The target is a sterol carrier protein domain-containing protein from Fictibacillus.

Target sequence: MARIVDVEGFLKQYPFKAIESPISISVTDEKAEWNNRTYSISQNEIVSKPASEKGMLSMDVQTLTAVLLGSQKPAFLHECGRISGKKEDVLQFEQCITKLPAAFIDFF

Starting binder: SEEKIKAIKEFAERKAVEIAERSKDEKGLKELKEALKRVLEKFGVDYRIRIYESKAGNFLLLKVELEGGREILIAAFPKRN

In silico complex, binder last:
């Protein structure tokens, strides 16, 4: 599974769809301590908070990577236990996820 | 082989974290690519390392392509200005 190396940096650059109310996610990362935080995602702002301030949703960095890169949907990951939280909050999160089409860049 | 793929994934994750402690940008991604190159050469498999940029130009994705059409997404880095 791929990994995001800098969750805060990635979230600040991610083109979320319209967000009606803030969504908070608690991210765990057993290897990269700087990613162990709770992130509040609003229309114009990402706020990084201590992990002790539990968010609406919880997931590890690998699960978040799969969501943001579009390889798996939050609802599916919630069903299989990879995302913790209320179903309605998971569906709210899913509505904000964009598809990130990528252009190929090759180096000779 | 599945053993080689698992080893590549484990090495890549460990190395990505090591590098990210020092550099979380394009410099770090370049460093990771070179480290992967060295390991893949030792494994003696046909490989290609590819870097993809999102259409909005805000992310870089490092992928390794192996024989049989296998793709391993290694890491995603934010693109900084």
């Amino acid at each position: 599974m791929a990994r995001i190396v800098d969750v805060e940096g990635f979230l600040k650059q991610y083109p979320f769809k319209a967000i009606e109310s803030p969504i908070s996610i608690s991210v765990t990362d057993e290897k990269a301590e700087w990613n162990n935080r709770t992130y509040s995602i609003s229309q114009n702002e990402i706020v990084s908070k201590p992990a002790s301030e539990k968010g609406m949703l919880s997931m590890d960095v690998q699960t978040l990577t799969a969501v943001l890169l579009g390889s798996q949907k939050p609802a599916f990951l919630h069903e299989c236990g990879r995302i913790s939280g209320k179903k309605e909050d998971v569906l709210q999160f899913e509505q904000c996820i964009t598809k990130l089409p990528a252009a190929f860049i090759d180096f000779f | 082989s599945e053993e080689k793929i698992k080893a590549i994934k484990e090495f890549a994750e460990r190395k990505a974290v090591e590098i990210a402690e020092r550099s979380k940008d394009e410099k770090g991604l370049k460093e990771l690519k070179e480290a992967l190159k060295r390991v893949l050469e030792k494994f003696g498999v046909d490989y290609r390392i590819r870097i993809y940029e999102s259409k909005a130009g805000n992310f870089l994705l490092l992928k390794v392509e192996l024989e049989g059409g296998r793709e391993i997404l290694i890491a995603a880095f934010p693109k900084r200005n």

All structures and outcomes here were computed, and none was measured in an experiment.

## Round 1: S54Y and K63R

Compared with the starting binder, S54Y plus K63R gave better predicted binding. In the binder's first strand, S54 had only grazed target P101 and A102, whereas tyrosine packed against both and reached L69 and L100. Binder A76 also gained a backbone hydrogen bond to target V5.

Position 63, in the second strand, made no lasting contact with the target as either lysine or arginine. That points to the aromatic ring, though it was not tested alone. This design became the parent, the best so far and the basis for further changes.

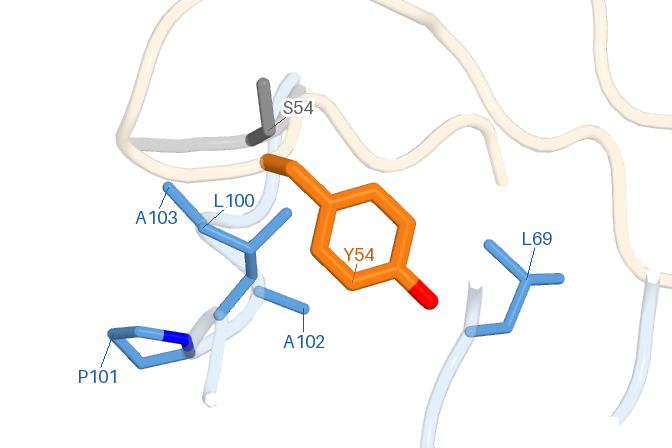
S54Y beside target L69 and L100 to A103, with the old side chain gray, the new one orange and target residues blue. The close-ups each come from a single predicted structure, whose polar contacts are dashed; the description keeps to bonds found in a majority of the models.

## Round 2: F59I and R80Q

With F59I and R80Q, the modelled binder held the target about as firmly as the parent did. In the second strand, isoleucine kept phenylalanine's contact with target F10 and traded L100 for Y14. Loop residue 80 lost a faint touch on target Q13, and the first strand shed some contacts. The parent stayed.

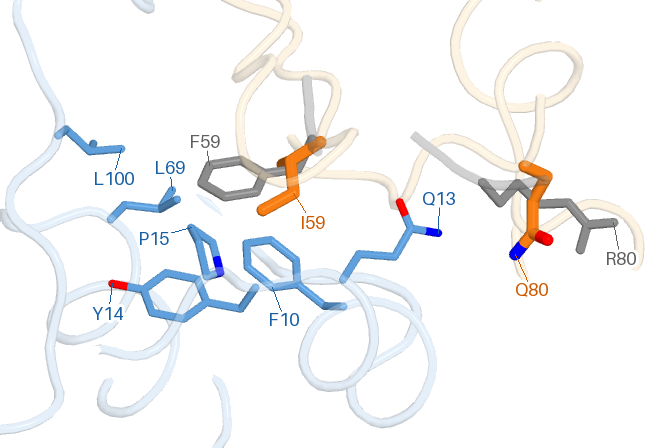
F59I and R80Q, with target F10, Q13, Y14 and L100.

## Round 3: Y54E

Given Y54E, the binder was expected to bind worse, and the change was dropped. The tyrosine had rested on target L69, L100, P101 and A102, while the glutamate variant could not be placed reliably. A charged carboxylate is probably a poor match for this nonpolar patch.

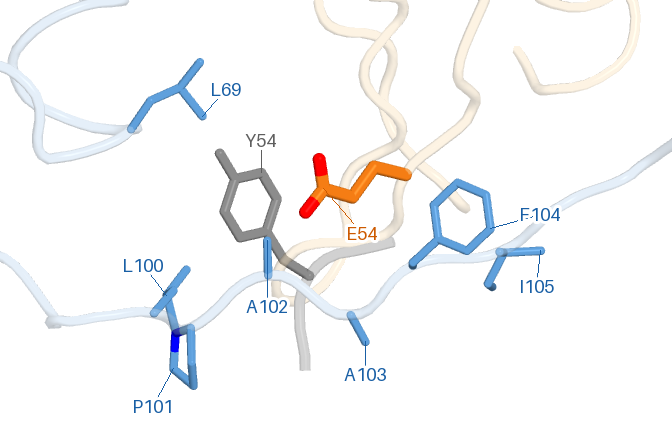
Y54E laid onto the parent's pose, near target L69 and L100 to I105.

## Round 4: K24R

K24R came out level with the parent in the predictions and was not kept. In the loop after the binder's first helix, lysine and arginine both packed against target D6 and W34. Either long, positively charged side chain seemed to serve.

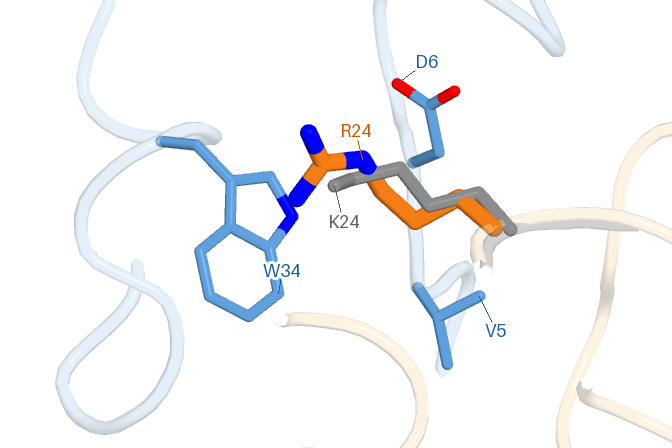
K24R next to target V5, D6 and W34.

## Round 5: K55H and I74K

With K55H and I74K, the predicted hold on the target weakened. Binder K55, in a loop, had just brushed target P101, and I74, in the third strand, had lightly touched A2 and R3. The variant's pose was uncertain, and those faint contacts do not explain the loss. Both changes were discarded.

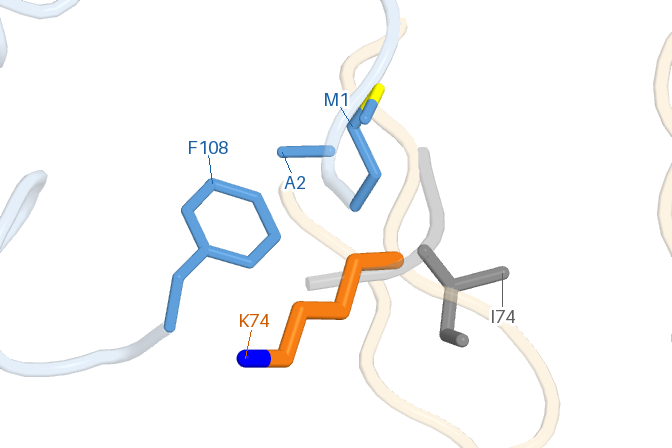
I74K with target M1, A2 and F108.

## Round 6: V17I and K24F

A binder carrying V17I and K24F was predicted to bind worse, so neither was retained. V17, on the first helix, had nestled among target R3, K31, A32 and W34, and K24 had lain against D6 and W34. No dependable pose emerged. Crowding at 17 or the lost charge at 24 could have been responsible.

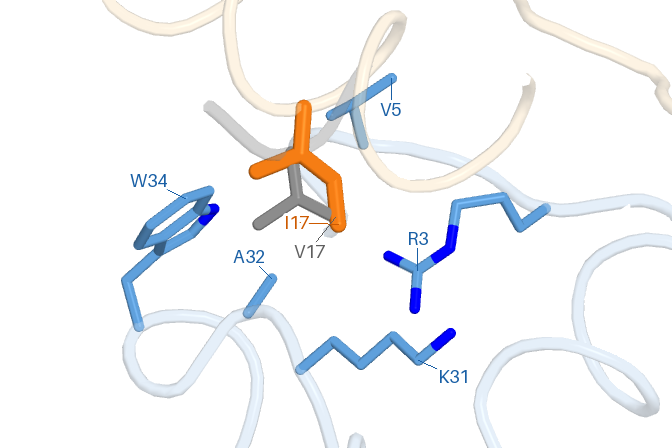
V17I among target R3, V5, K31, A32 and W34.

## Round 7: F77M

Against the parent, F77M was computed to be worse and was set aside. The third-strand phenylalanine had packed on target V5, and with methionine the model could not settle on a binding arrangement. A rigid ring may support this contact better than a flexible chain.

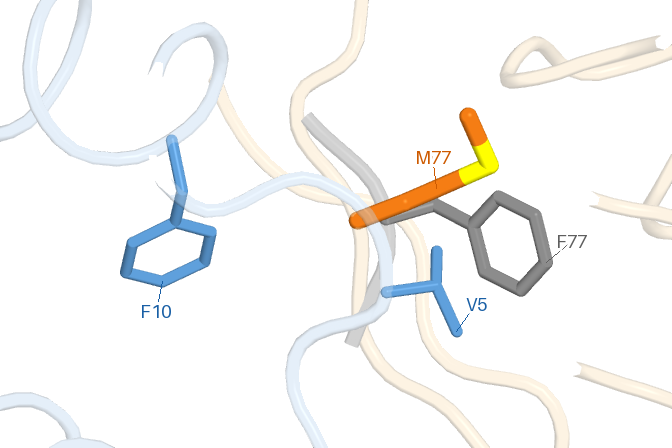
F77M near target V5 and F10.

## Round 8: A20V

With A20V, the binder's predicted grip was far weaker. A20, on the first helix, had sat against target V5 and W34, and the valine variant gave no trustworthy complex. There was probably room for a methyl group but not a branched side chain. Alanine stayed.

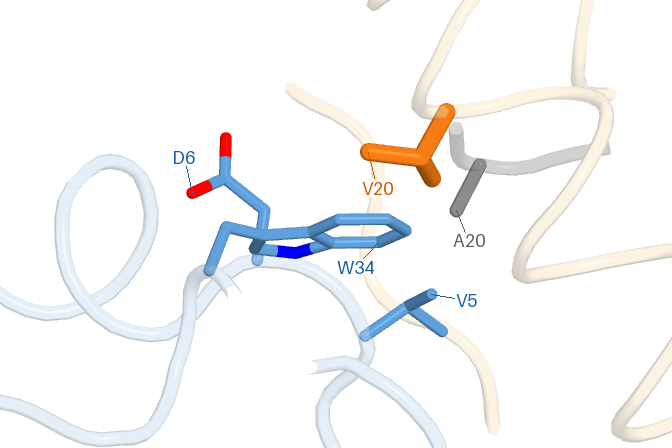
A20V facing target V5, D6 and W34.

## Round 9: V17Y

Given V17Y, the binder was expected to bind far worse. Valine had fitted among target R3, K31, A32 and W34, but with tyrosine the placement became unreliable, and the change was rejected. Together with round 6, this suggested a site with little room for anything larger.

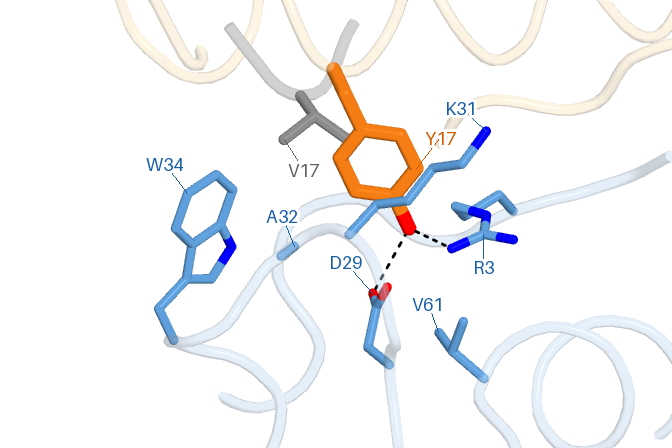
V17Y with target R3, K31, A32 and W34.

## Round 10: A20V and P78K

A20V combined with P78K fell far below the parent in predicted binding and was dropped. Binder A20 had contacted target V5 and W34, and P78, in the third strand, had touched G9. The new pose was doubtful. Since A20V alone had already been very costly, this said little about P78K beyond its failure to compensate.

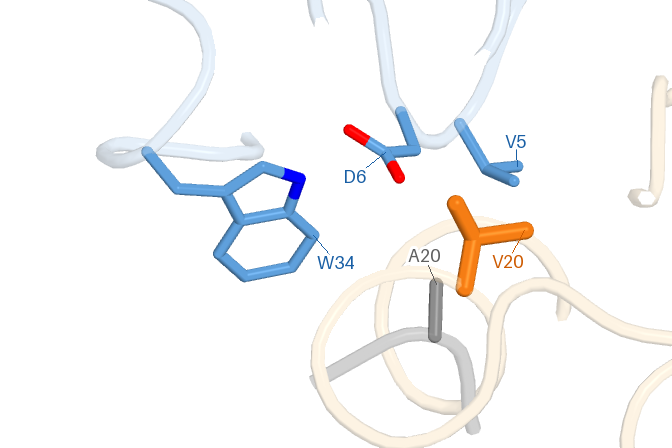
A20V laid onto the parent's pose, beside target V5, D6 and W34.

## Round 11: E13D

With E13D, the modelled binder held the target far more firmly. This first-helix glutamate had packed against target R3 and K31 but formed a salt bridge only with R3. Aspartate bridged to both, and binder E10 also paired with target K31. The shorter side chain apparently put the same charge in a better place. This became the parent.

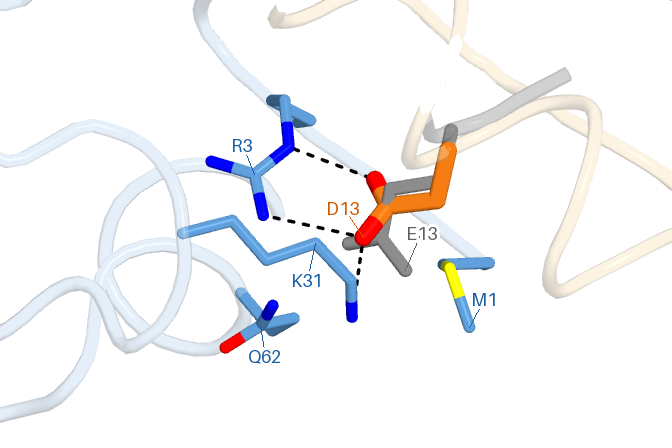
E13D with target M1, R3, K31 and Q62.

## Round 12: F59V

A binder given F59V was predicted to bind far worse, so phenylalanine stayed. Valine still touched target F10 but no longer reached L100, and binder E10 lost its salt bridge to target K31. Isoleucine had also lost L100 in round 2, on an earlier parent and alongside R80Q, but had picked up Y14. Valine may simply be too small to find a substitute contact.

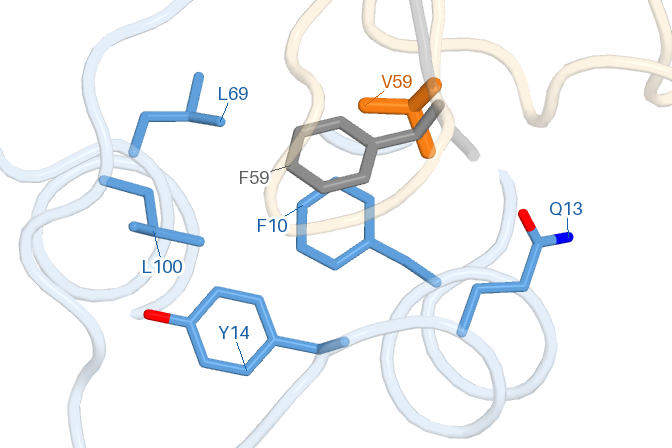
F59V near target F10, Q13, Y14 and L100.

## Round 13: I74R and A75Y

Relative to the parent, I74R plus A75Y improved predicted binding, and both were carried forward. Third-strand residue 74 kept its backbone hydrogen bond to target R3, added one to M1 and packed on L69. Tyrosine lay against target R3, which alanine had hardly reached.

Elsewhere, binder K9 met target M1 and binder K33 hydrogen-bonded to the target F108 backbone, though binder D13 came close to the like-charged target E30. The gain could not be assigned to either change alone.

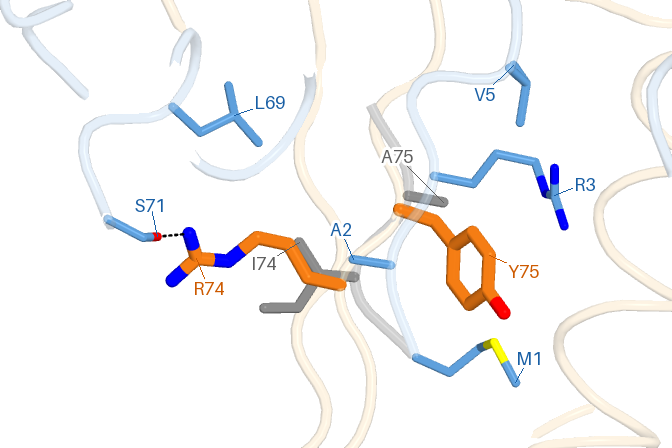
I74R and A75Y alongside target M1, A2, R3, L69 and S71.

## Round 14: A76V

With A76V, the binder was predicted to hold on more firmly, giving a new parent. This third-strand position kept its backbone hydrogen bonds to target R3 and V5, while its packing spread from I4 to include F10 and L69. Valine suits strands and probably filled spare hydrophobic space.

Binder A56 also met target P15. The gain came despite binder E10, K24 and Y54 losing contact with target K31, D6 and L69, respectively.

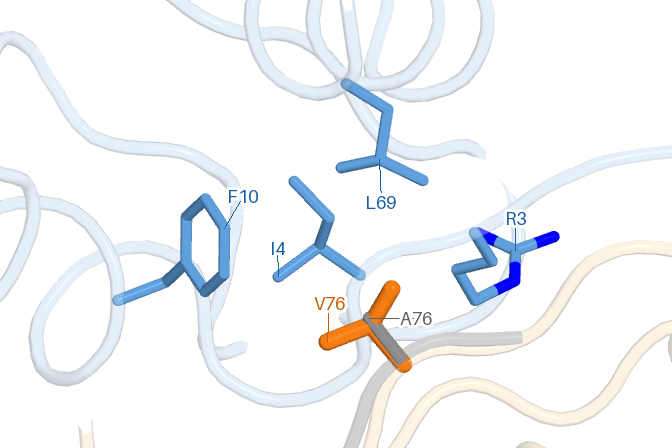
A76V among target R3, I4, F10 and L69.

## Round 15: R74Q

Given R74Q, the binder was expected to bind about the same, and arginine stayed. Glutamine preserved the backbone hydrogen bonds to target M1 and R3 and the packing on L69, but lacked arginine's hydrogen bond to S71. Neither that bond nor the positive charge appeared essential.

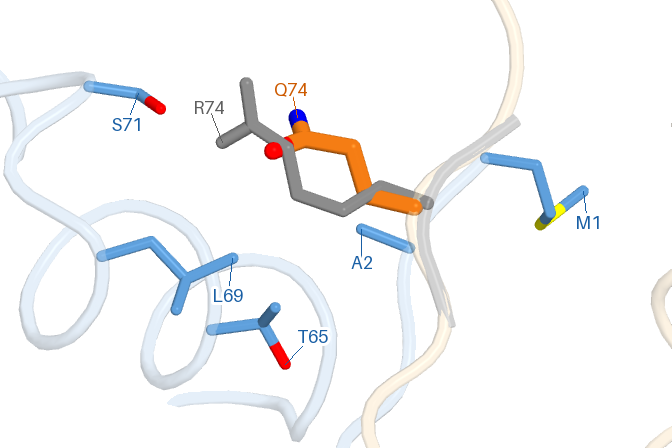
R74Q with target M1, A2, T65, L69 and S71.

## Round 16: R74F

R74F was worse than the parent in the predictions and was not adopted. Phenylalanine kept the backbone bonds and L69 contact and added packing on target A2. The S71 bond disappeared, but glutamine had managed without it. More telling, perhaps, binder I72 lost its backbone hydrogen bond to target M1, suggesting that the ring disturbed the strand pairing.

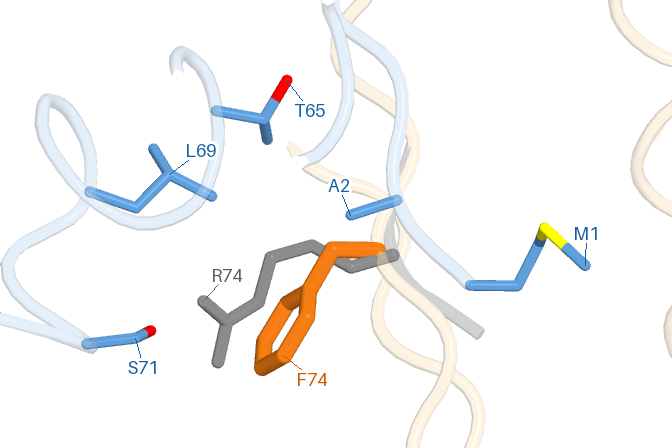
R74F beside target M1, A2, T65, L69 and S71.

## Round 17: A56V and I72T

With A56V and I72T, the modelled binder held the target far less firmly. Loop residue 56 still touched target P15, and third-strand residue 72 kept its backbone bond to M1. However, the pose shifted, and binder R50, I51 and Y52 lost contacts along target A103 to I105. Regained contacts at binder E10 and K24 did not make up for it. Either change could have caused the shift, and neither was kept.

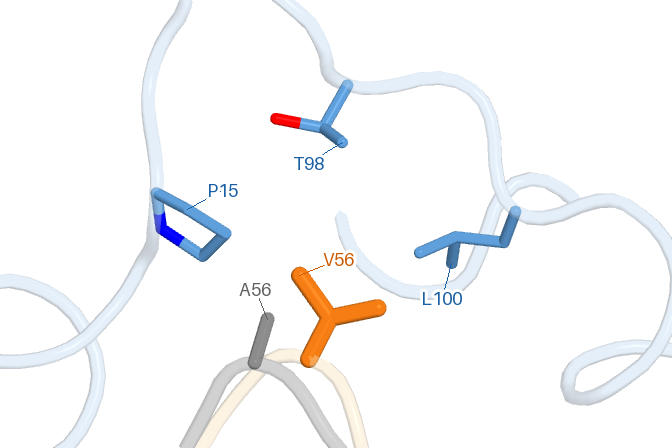
A56V near target P15, T98 and L100.

## What this target wants

The best design came from round 14 and carried E13D, S54Y, K63R, I74R, A75Y and A76V. Its predicted binding was far better than the starting binder's, with a confidently modelled interface.

Final binder: SEEKIKAIKEFADRKAVEIAERSKDEKGLKELKEALKRVLEKFGVDYRIRIYEYKAGNFLLLRVELEGGREILRYVFPKRN

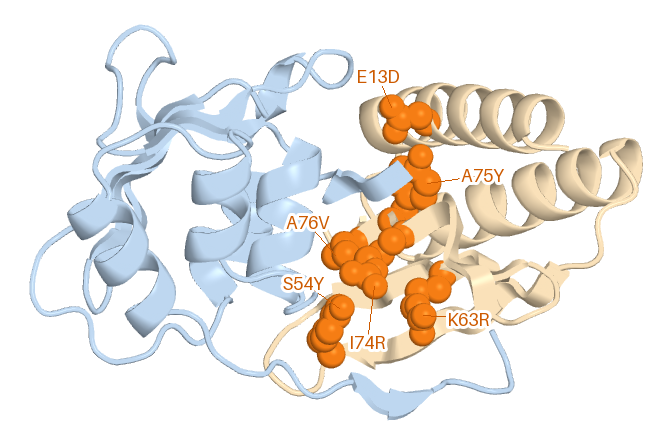
The whole final complex, with the target pale blue, the binder pale orange and side chains that differ from the start as orange spheres.

The predictions favor a binder that pairs its backbone with both ends of the target: binder 72, 74 and 76 with target M1, R3 and V5, and binder 51, 53 and 55 with target I105, A103 and P101.

Around that framework, they favor well-fitted hydrophobic side chains: tyrosine at binder 54 against target L100 and A102, phenylalanine at 59 against F10, valine at 76 against I4, F10 and L69, and phenylalanine at 77 against V5. Binder 74 accepts a long polar residue, arginine or glutamine, with tyrosine at 75 covering target R3.

On the first helix, they favor short side chains: aspartate at binder 13 for target R3 and K31, valine at 17 near A32, and alanine at 20 against V5 and W34. Lysine or arginine suits nearby 24.

The predictions argue against extra bulk at binder 17 and 20, glutamate at 54, valine at 59, phenylalanine at 74, methionine at 77, and changes that pull either strand away from the target.